User: The target is a phage tail assembly protein from Candidatus Hydrogenedentes.

Target sequence: MEQENHAAAAARADSGDRKTFTLDRPYRLATGVMLEQVTVRRAKVRDMKIAQARGNGTAEMELAMISICSDPPITPEDLDEMDFKDYLAIQGFFR

Starting antibody Fv, numbered sequentially along each chain: VH: EVQLVESGGGLVQPGGSLRLSCAASGYTISDYFMHWVRQAPGKGLEWIGGIIAGLDMTIFSPKFKGRFTISADTSKNTAYLQMNSLRAEDTAVYYCARRQFFVAFDYWGQGTLVTVSS VL: DIQMTQSPSSLSASVGDRVTITCRASSSVRSFYLHWYQQKPGKAPKLLIYSARVLQSGVPSRFSGSRSGTDFTLTISSLQPEDFATYYCQQHYSRPTFGQGTKVEIK

Modelled complex:
């Protein structure tokens, strides 16, 4: 039965806080996994506090925030290897 | 329209203290970084520090840590730079600048002059 | 901390000239975190380019940014009278730091 799956998807869609990006330049993460898509959610205050502990008001904080909000999880180091246009698109979601 | 207005500059003696204000309008400061940048006469830009006003989280240039502090009052939509133990080399125009998340300083105030002299 | 070194420190140019300003970081800075500002006398700096190559809204297309190896460049393809100013690069990969500035003057 797909009722619970549809309800969960509807709940996420109702919040309007997620977006899926298909990368123009898929690439291999440090784990060996090929990254072809990433879904990001809106950052919450708790996410920003966690990110600040990892990087103090710099790119480290901003990369950590994307890492925390991404599915699948992408490390800041793996984000550094992402294609420039793909990263700008994802970054724009948080602006 | 987004506007930032600095105030509180003036003449102060060495060793003195001064508090600068940065009043923001056209947006709510709690979701943005607010930074302080200064420029000595005829010199380049020098970053002092910044705050995420809604989280009361700060970052400082090591040069100013201990003498300067940054705070914000979100109910007044205003950020502050407290400057203590002022020296002649602190003479500068002091700017506040908003940093949009993931981008550079996109809006600046017009600056307030601080002169430190006997 | 990452130091930013601009060259030249000043230049003289005529209207219509192509102008190139270079900014070199003391350690690796990703393009995403390198920015350019224009400052006219008595005025606050104005953001021109962020993330090395993205024009800020309202900035004329004669401005462009690029990276070549370890250097970042700001190019004005055809200098206009309103472009005589001082230009600063700035990074925030680490704690924000500015280059020392490049003054563009009328020849």
């Amino acid at each position: 039965m797909e009722q619970e799956n549809h309800a969960a998807a509807a709940a996420r869609a109702d919040s309007g806080d997620r977006k899926t990006f298909t990368l123009d330049r898929p690439y291999r993460l440090a784990t060996g996994v090929m990254l072809e898509q990433v879904t990001v959610r809106r950052a919450k205050v708790r996410d920003m506090k966690i990110a600040q502990a990892r990087g103090n008001g710099t790119a480290e904080m901003e990369l950590a925030m994307i890492s925390i909000c991404s599915d699948p999880p992408i490390t800041p180091e793996d984000l550094d290897e992402m294609d420039f246009k793909d990263y700008l698109a994802i970054q724009g979601f948080f602006r | 329209e987004v506007q930032l207005v600095e105030s509180g500059g003036g003449l102060v003696q060495p060793g003195g203290s001064l508090r600068l204000s940065c009043a923001a309008s056209g947006y709510t400061i709690s979701d943005y970084f607010m930074h302080w940048v200064r420029q000595a006469p005829g010199k380049g830009l020098e970053w002092i520090g910044g705050i995420i006003a809604g989280l009361d989280m700060t970052i400082f240039s090591p040069k100013f840590k201990g003498r300067f502090t940054i705070s914000a009052d979100t109910s007044k939509n205003t950020a502050y730079l407290q400057m203590n133990s002022l020296r002649a080399e602190d003479t500068a125009v002091y700017y506040c600048a908003r940093r949009q998340f993931f981008v550079a300083f996109d809006y600046w105030g017009q600056g307030t002059l601080v002169t430190v002299s006997s | 901390d990452i130091q930013m070194t601009q060259s030249p420190s000043s230049l003289s140019a005529s209207v219509g000239d192509r102008v190139t300003i270079t900014c070199r970081a003391s350690s690796s800075v990703r393009s995403f975190y390198l920015h350019w500002y224009q400052q006219k006398p008595g005025k606050a700096p104005k953001l021109l380019i962020y993330s090395a190559r993205v024009l800020q809204s309202g900035v004329p297309s004669r401005f462009s940014g690029s990276r070549s190896g370890t250097d970042f460049t700001l190019t004005i393809s055809s200098l206009q009278p309103e472009d005589f100013a001082t230009y600063y690069c700035q990074q925030h990969y680490s704690r924000p730091t500015f280059g020392q500035g490049t003054k563009v003057e009328i020849k």

Reply: All structures and outcomes here are computed predictions, and none is a measurement.

User: How's binding affected by VH R99F with VL S31P?

Reply: Positively, in the prediction, so the pair becomes the baseline. In CDR-H3, R99 forms a salt bridge with target E62, which F99 only grazes. In CDR-L1, P31 rests against target F84, which serine hardly reaches, and VL H92 gains contact with target E62. Better nonpolar contact may outweigh the lost bridge, but neither substitution is tested alone.

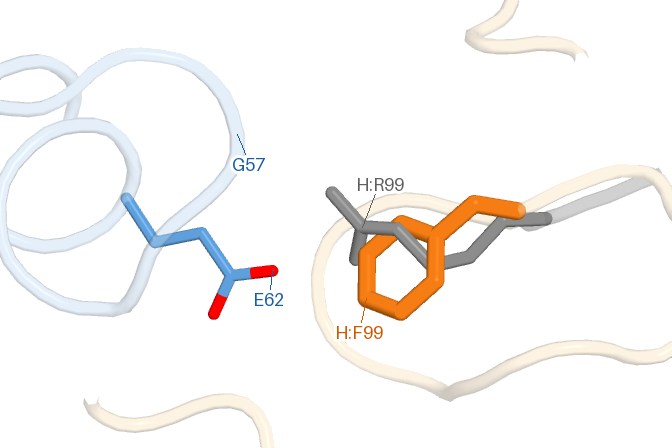
VH R99F near target G57 and E62, with the old side chain gray, the new one orange and target residues blue. Dashes in these pictures mark polar contacts in a single prediction; a bond that most other predictions lack is treated as absent in the text.

User: Predict the outcome of VL R30L with VL Y33Q on complex formation.

Reply: Complex formation is predicted to be strongly disfavoured. In the baseline's CDR-L1, R30 makes a salt bridge and a hydrogen bond with target D80, and Y33 lies against target A59. The variant cannot be placed reliably, so its contacts are unknown. Losing the charge, the ring or both could be responsible.

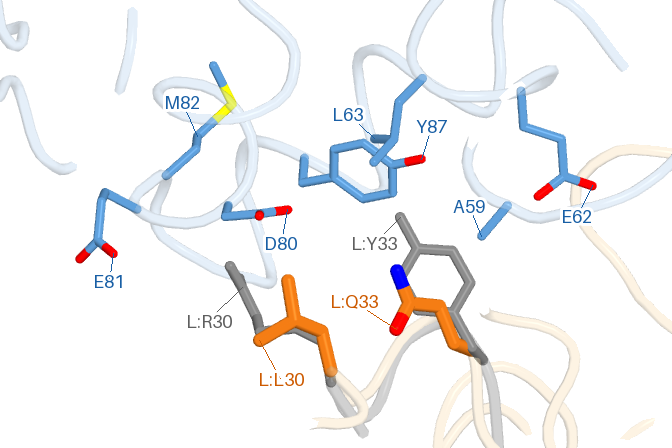
VL Y33Q and R30L, with target residues including A59, D80 and Y87.

User: Is the VL P31V and F32L variant likely to gain or lose affinity?

Reply: It is expected to lose affinity. Both CDR-L1 positions keep their partners, target F84 for 31 and target F84 and Y87 for 32. Elsewhere, VL R30 loses its hydrogen bond to the target D80 backbone and VH F101 leaves target M65. A subtle loop shift is possible, though the contacts give no clear cause.

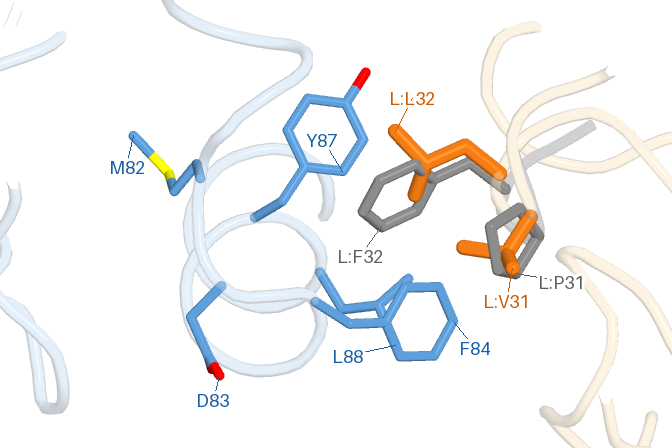
VL F32L and P31V beside target F84, Y87 and L88.

User: What verdict would you give VH F101L with VL Y33F?

Reply: Neutral; predicted binding is flat, and the baseline stays. In CDR-H3, F101 touches target M61 and M65, whereas leucine touches E62 instead. VL F33 keeps target A59 and adds E62 and L63. A loss at one site may offset a gain at the other.

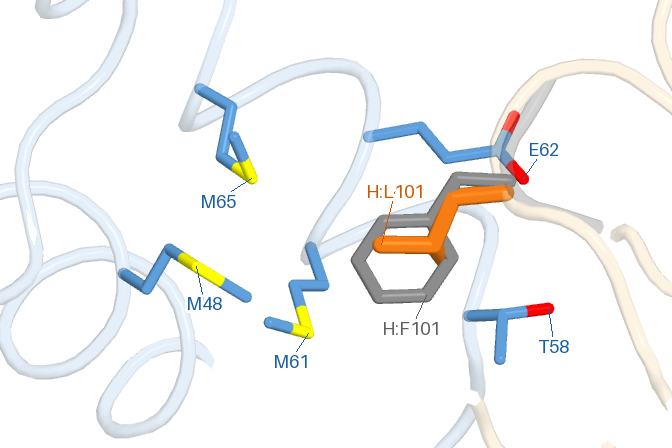
VH F101L among target M61, E62 and M65.

User: How's binding affected by VH F102Q with VL S94H?

Reply: Very negatively, by the prediction, with no dependable placement for the variant. In the baseline, F102 of CDR-H3 nestles among target E62, I66, Q91 and F94, and makes a backbone hydrogen bond to E62. S94 in CDR-L3 only skims target T58. Putting a polar amide into that partly hydrophobic site seems the likelier cause.

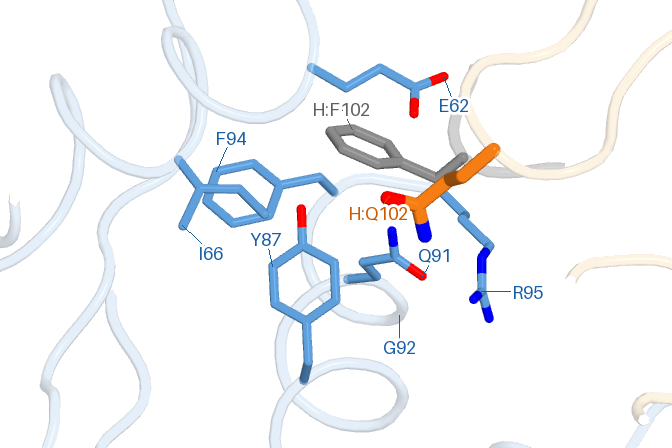
VH F102Q, laid onto the earlier design's pose, with target E62, I66, Q91 and F94.

User: Predict the outcome of VH F101Y with VH F102L.

Reply: Complex formation is predicted to be heavily disfavoured, and again no trustworthy pose emerges. The baseline's rings cover target M61 and M65, and the site around I66 and F94. Leucine is hydrophobic, so position 102 may need an aromatic ring's size and shape, although the new hydroxyl at 101 could also contribute.

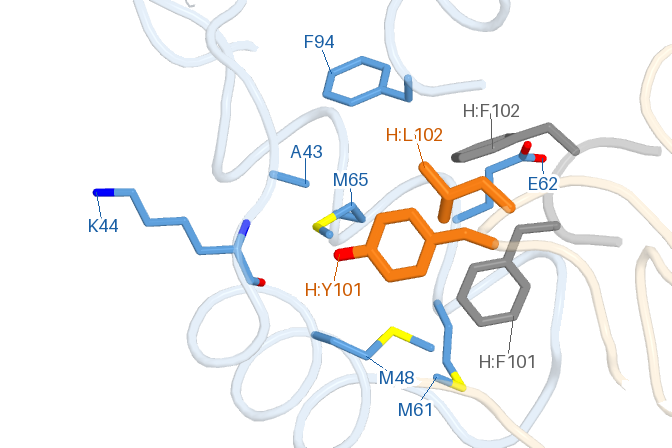
VH F102L and F101Y near target M61, E62, M65 and F94.

User: Is the VL R53I and H92R variant likely to gain or lose affinity?

Reply: It is expected to gain, and it becomes the baseline. In CDR-L2, isoleucine keeps arginine's contact with target F84 and adds L88, suiting that nonpolar helical surface. In CDR-L3, H92 hydrogen-bonds to target E62 and the A59 backbone, while R92 forms a salt bridge with E62 and a hydrogen bond to T58. VH L55 also gains a backbone hydrogen bond to target Q52. Either substitution could account for the gain.

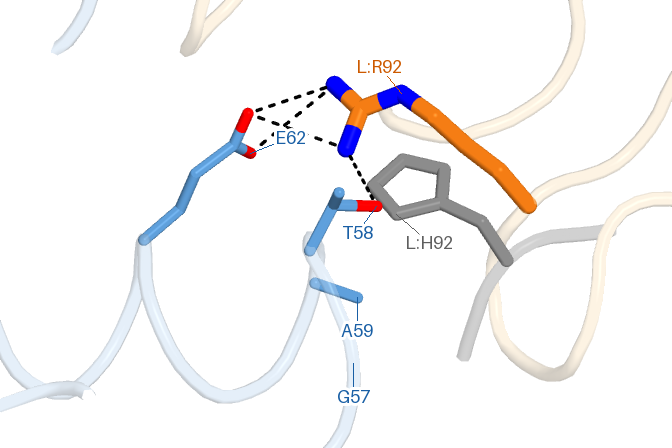
VL H92R beside target G57, T58, A59 and E62.

User: What verdict would you give VL Y33N with VL S51A?

Reply: Very unfavourable; predicted binding drops sharply. Asparagine scarcely reaches target A59, where the tyrosine ring sits. Position 51 in CDR-L2 is only loosely in contact before and after. VH L55 loses its bond to target Q52, and VL Y50 leaves target R95. Removing the ring plausibly unsettles the wider interface.

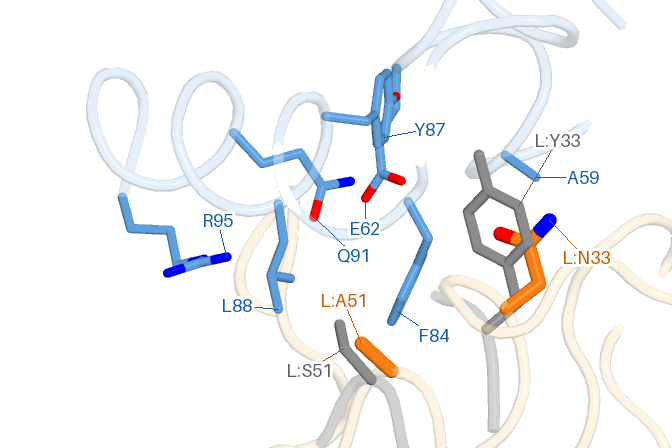
VL Y33N and S51A, with target A59, F84, L88 and Q91.

User: How's binding affected by VH F101Y with VL R30Q?

Reply: Negatively, as modelled. VH Y101 keeps target M48 and M61 but loses E62. Uncharged VL Q30 gives up the salt bridge with target D80 and hardly contacts it. That is a plausible cost, but the tyrosine may share the blame.

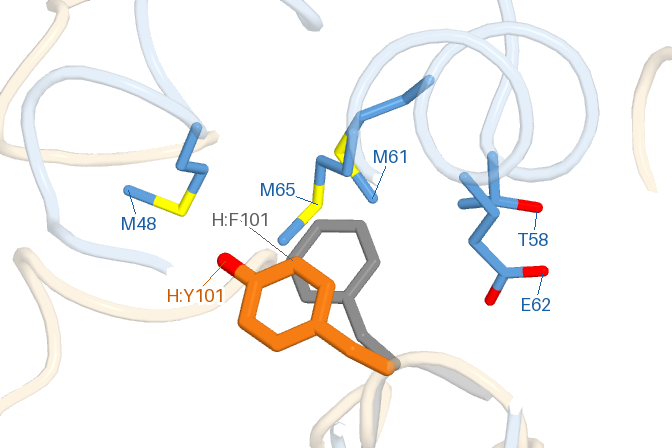
VH F101Y among target M48, M61 and E62.

User: Predict the outcome of VH I59N with VL Y33R.

Reply: Complex formation is predicted to be strongly disfavoured, and the variant's position is too uncertain to interpret. I59 in CDR-H2 only brushes target N56 in the baseline. Suspicion therefore falls on VL 33, where a flexible, charged chain replaces the ring against target A59.

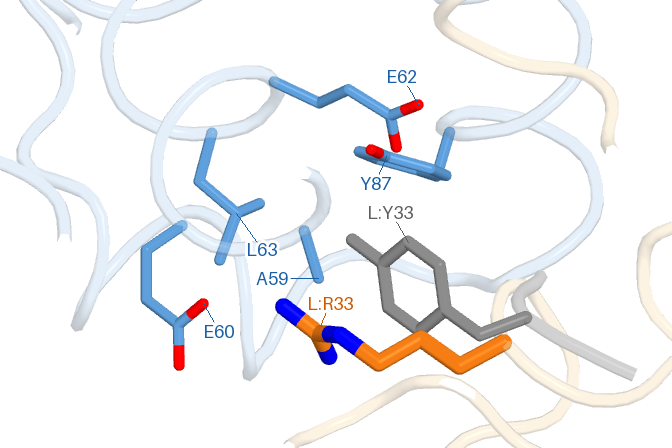
VL Y33R near target A59, E60, E62 and L63.

User: Is the VH L55V and F99Y variant likely to gain or lose affinity?

Reply: It is expected to lose a great deal. In CDR-H2, valine keeps target M48 and K49 and adds V45, but loses Q52, including the backbone hydrogen bond. Y99 trades contact with target T58 for a hydrogen bond to E62, while VL R92 loses its bond to T58. Valine may be too short, or the hydroxyl may disturb the arrangement around R92.

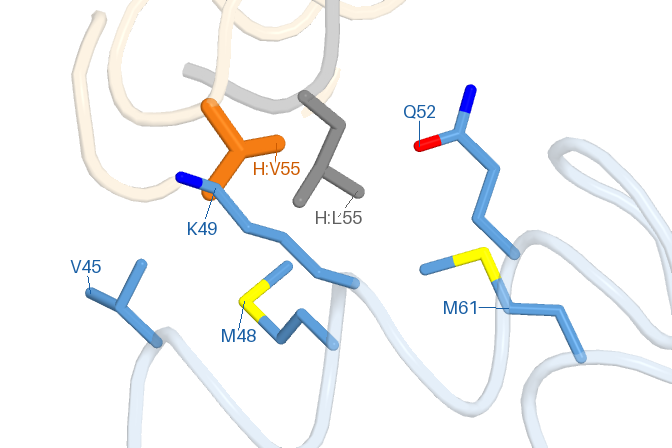
VH L55V beside target V45, M48, K49 and Q52.

User: What verdict would you give VL F32Q?

Reply: Favourable; predicted binding goes up, and this is the new baseline. Glutamine keeps contact with target F84 and Y87 but lets go of L88. VL S51 gains a hydrogen bond to target Q91, while VH F102 loses a backbone bond to target R95. This isolated change shows that a ring is dispensable here. Perhaps the slimmer, polar chain lets neighbouring loops settle better.

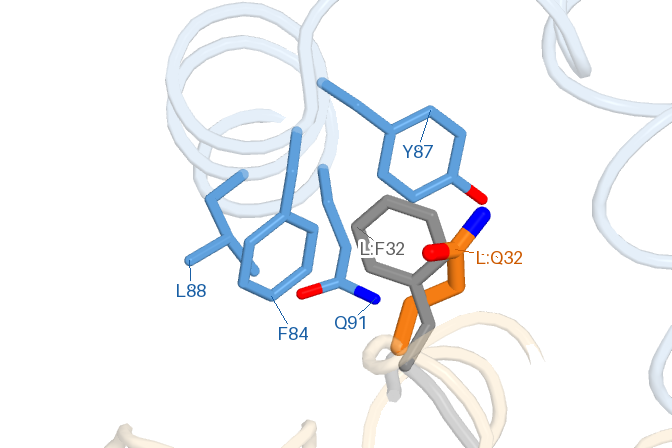
VL F32Q with target F84, Y87, L88 and Q91.

User: How's binding affected by VL Y33F with VL Y93F?

Reply: Positively, according to the prediction, and both are carried forward. F33 keeps target A59 and adds L63, while position 93 in CDR-L3 stays at the fringe of A59. Dropping the hydroxyl at 33 may suit this nonpolar patch. However, Y33F gives no net gain alongside VH F101L, so it cannot take sole credit.

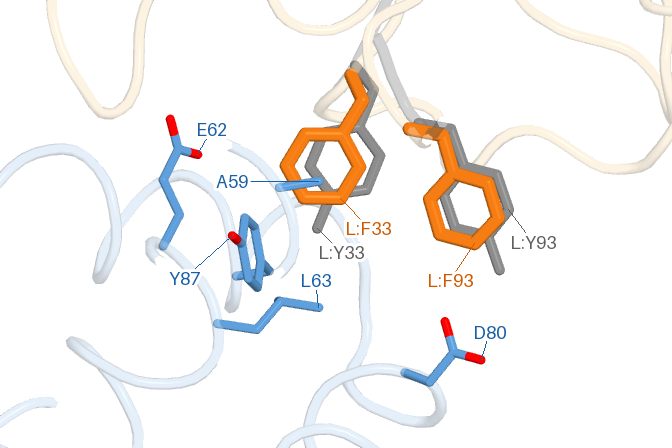
VL Y33F and Y93F near target A59, E62 and L63.

User: Predict the outcome of VH M57Y with VL P31T.

Reply: Complex formation is predicted to be essentially unaffected, so neither is kept. In CDR-H2, tyrosine retains target Q52 and M61 and hydrogen-bonds to N56 and the G57 backbone in a target loop. VL T31 still meets target F84, but VH L55 loses its bond to target Q52. The new hydrogen bonds may merely replace ones made with water.

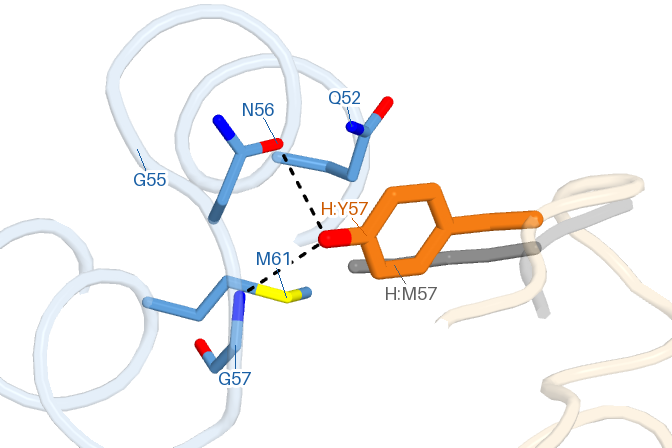
VH M57Y among target Q52, N56, G57 and M61.

User: Is the VH L55I variant likely to gain or lose affinity?

Reply: Likely neither; predicted affinity holds, and leucine stays. Isoleucine keeps target M48 and K49 and touches Q52 without the backbone hydrogen bond. That bond appears dispensable when a nonpolar side chain of similar size fills the spot.

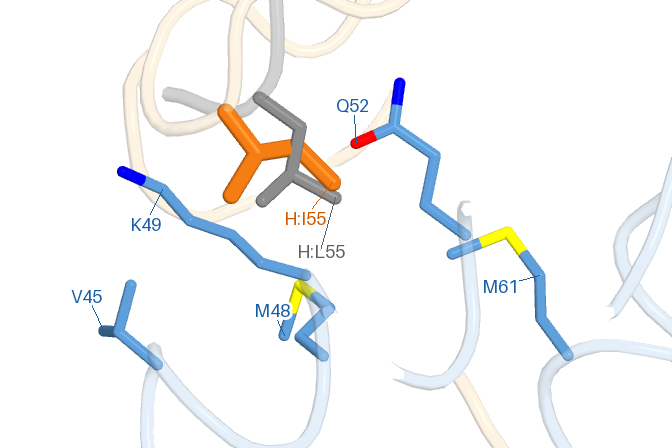
VH L55I beside target M48, K49 and Q52.

User: What verdict would you give VH M34I with VH I52F?

Reply: Neutral; predicted binding is flat, and the baseline stands. Position 34 in CDR-H1 makes no lasting target contact with either residue. In CDR-H2, F52 reaches target M48 more fully than isoleucine does, without evident benefit.

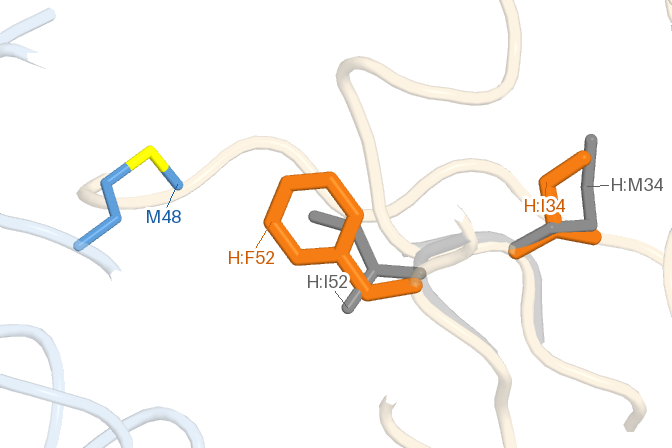
VH I52F and M34I, with target M48.

User: Which design is best overall, and what does this target want?

Reply: The best carries VH R99F and VL S31P, F32Q, Y33F, R53I, H92R and Y93F. It is predicted to bind far better than the start, with a confidently modelled interface.

Final sequence: VH: EVQLVESGGGLVQPGGSLRLSCAASGYTISDYFMHWVRQAPGKGLEWIGGIIAGLDMTIFSPKFKGRFTISADTSKNTAYLQMNSLRAEDTAVYYCARFQFFVAFDYWGQGTLVTVSS VL: DIQMTQSPSSLSASVGDRVTITCRASSSVRPQFLHWYQQKPGKAPKLLIYSAIVLQSGVPSRFSGSRSGTDFTLTISSLQPEDFATYYCQQRFSRPTFGQGTKVEIK

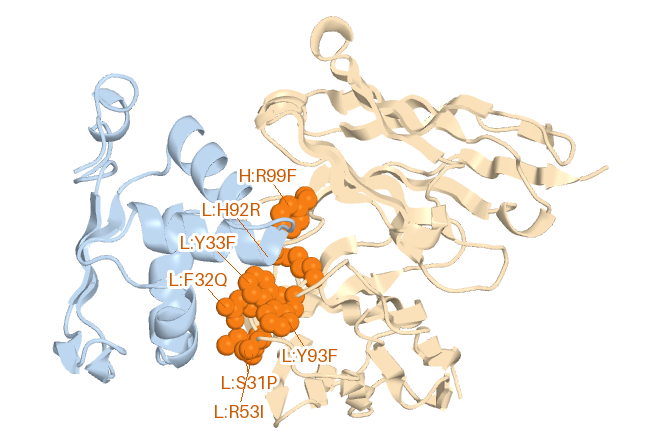
The whole final complex, with the target pale blue, the binder pale orange and side chains that differ from the start as orange spheres.

The predictions favor aromatic rings against the target helix running from T58 to I66. These are VH F102 by target I66 and F94, VH F101 and VH F33 by target M61, and VL F33 by target A59 and L63. They favor arginines facing the acids, VL R92 at target E62 and VL R30 at target D80. Target F84 is covered by nonpolar VL P31 and I53 together with polar VL Q32, while target M48 and K49 accept leucine or isoleucine at VH 55.

The changes to avoid are replacing the ring at VL 33 or VH 102, removing the charge at VL 30, and combining valine at VH 55 with tyrosine at VH 99. Extra contacts from VH 52 or 57 bring no predicted gain. Because these substitutions all come in pairs, the lessons about individual positions remain inferences.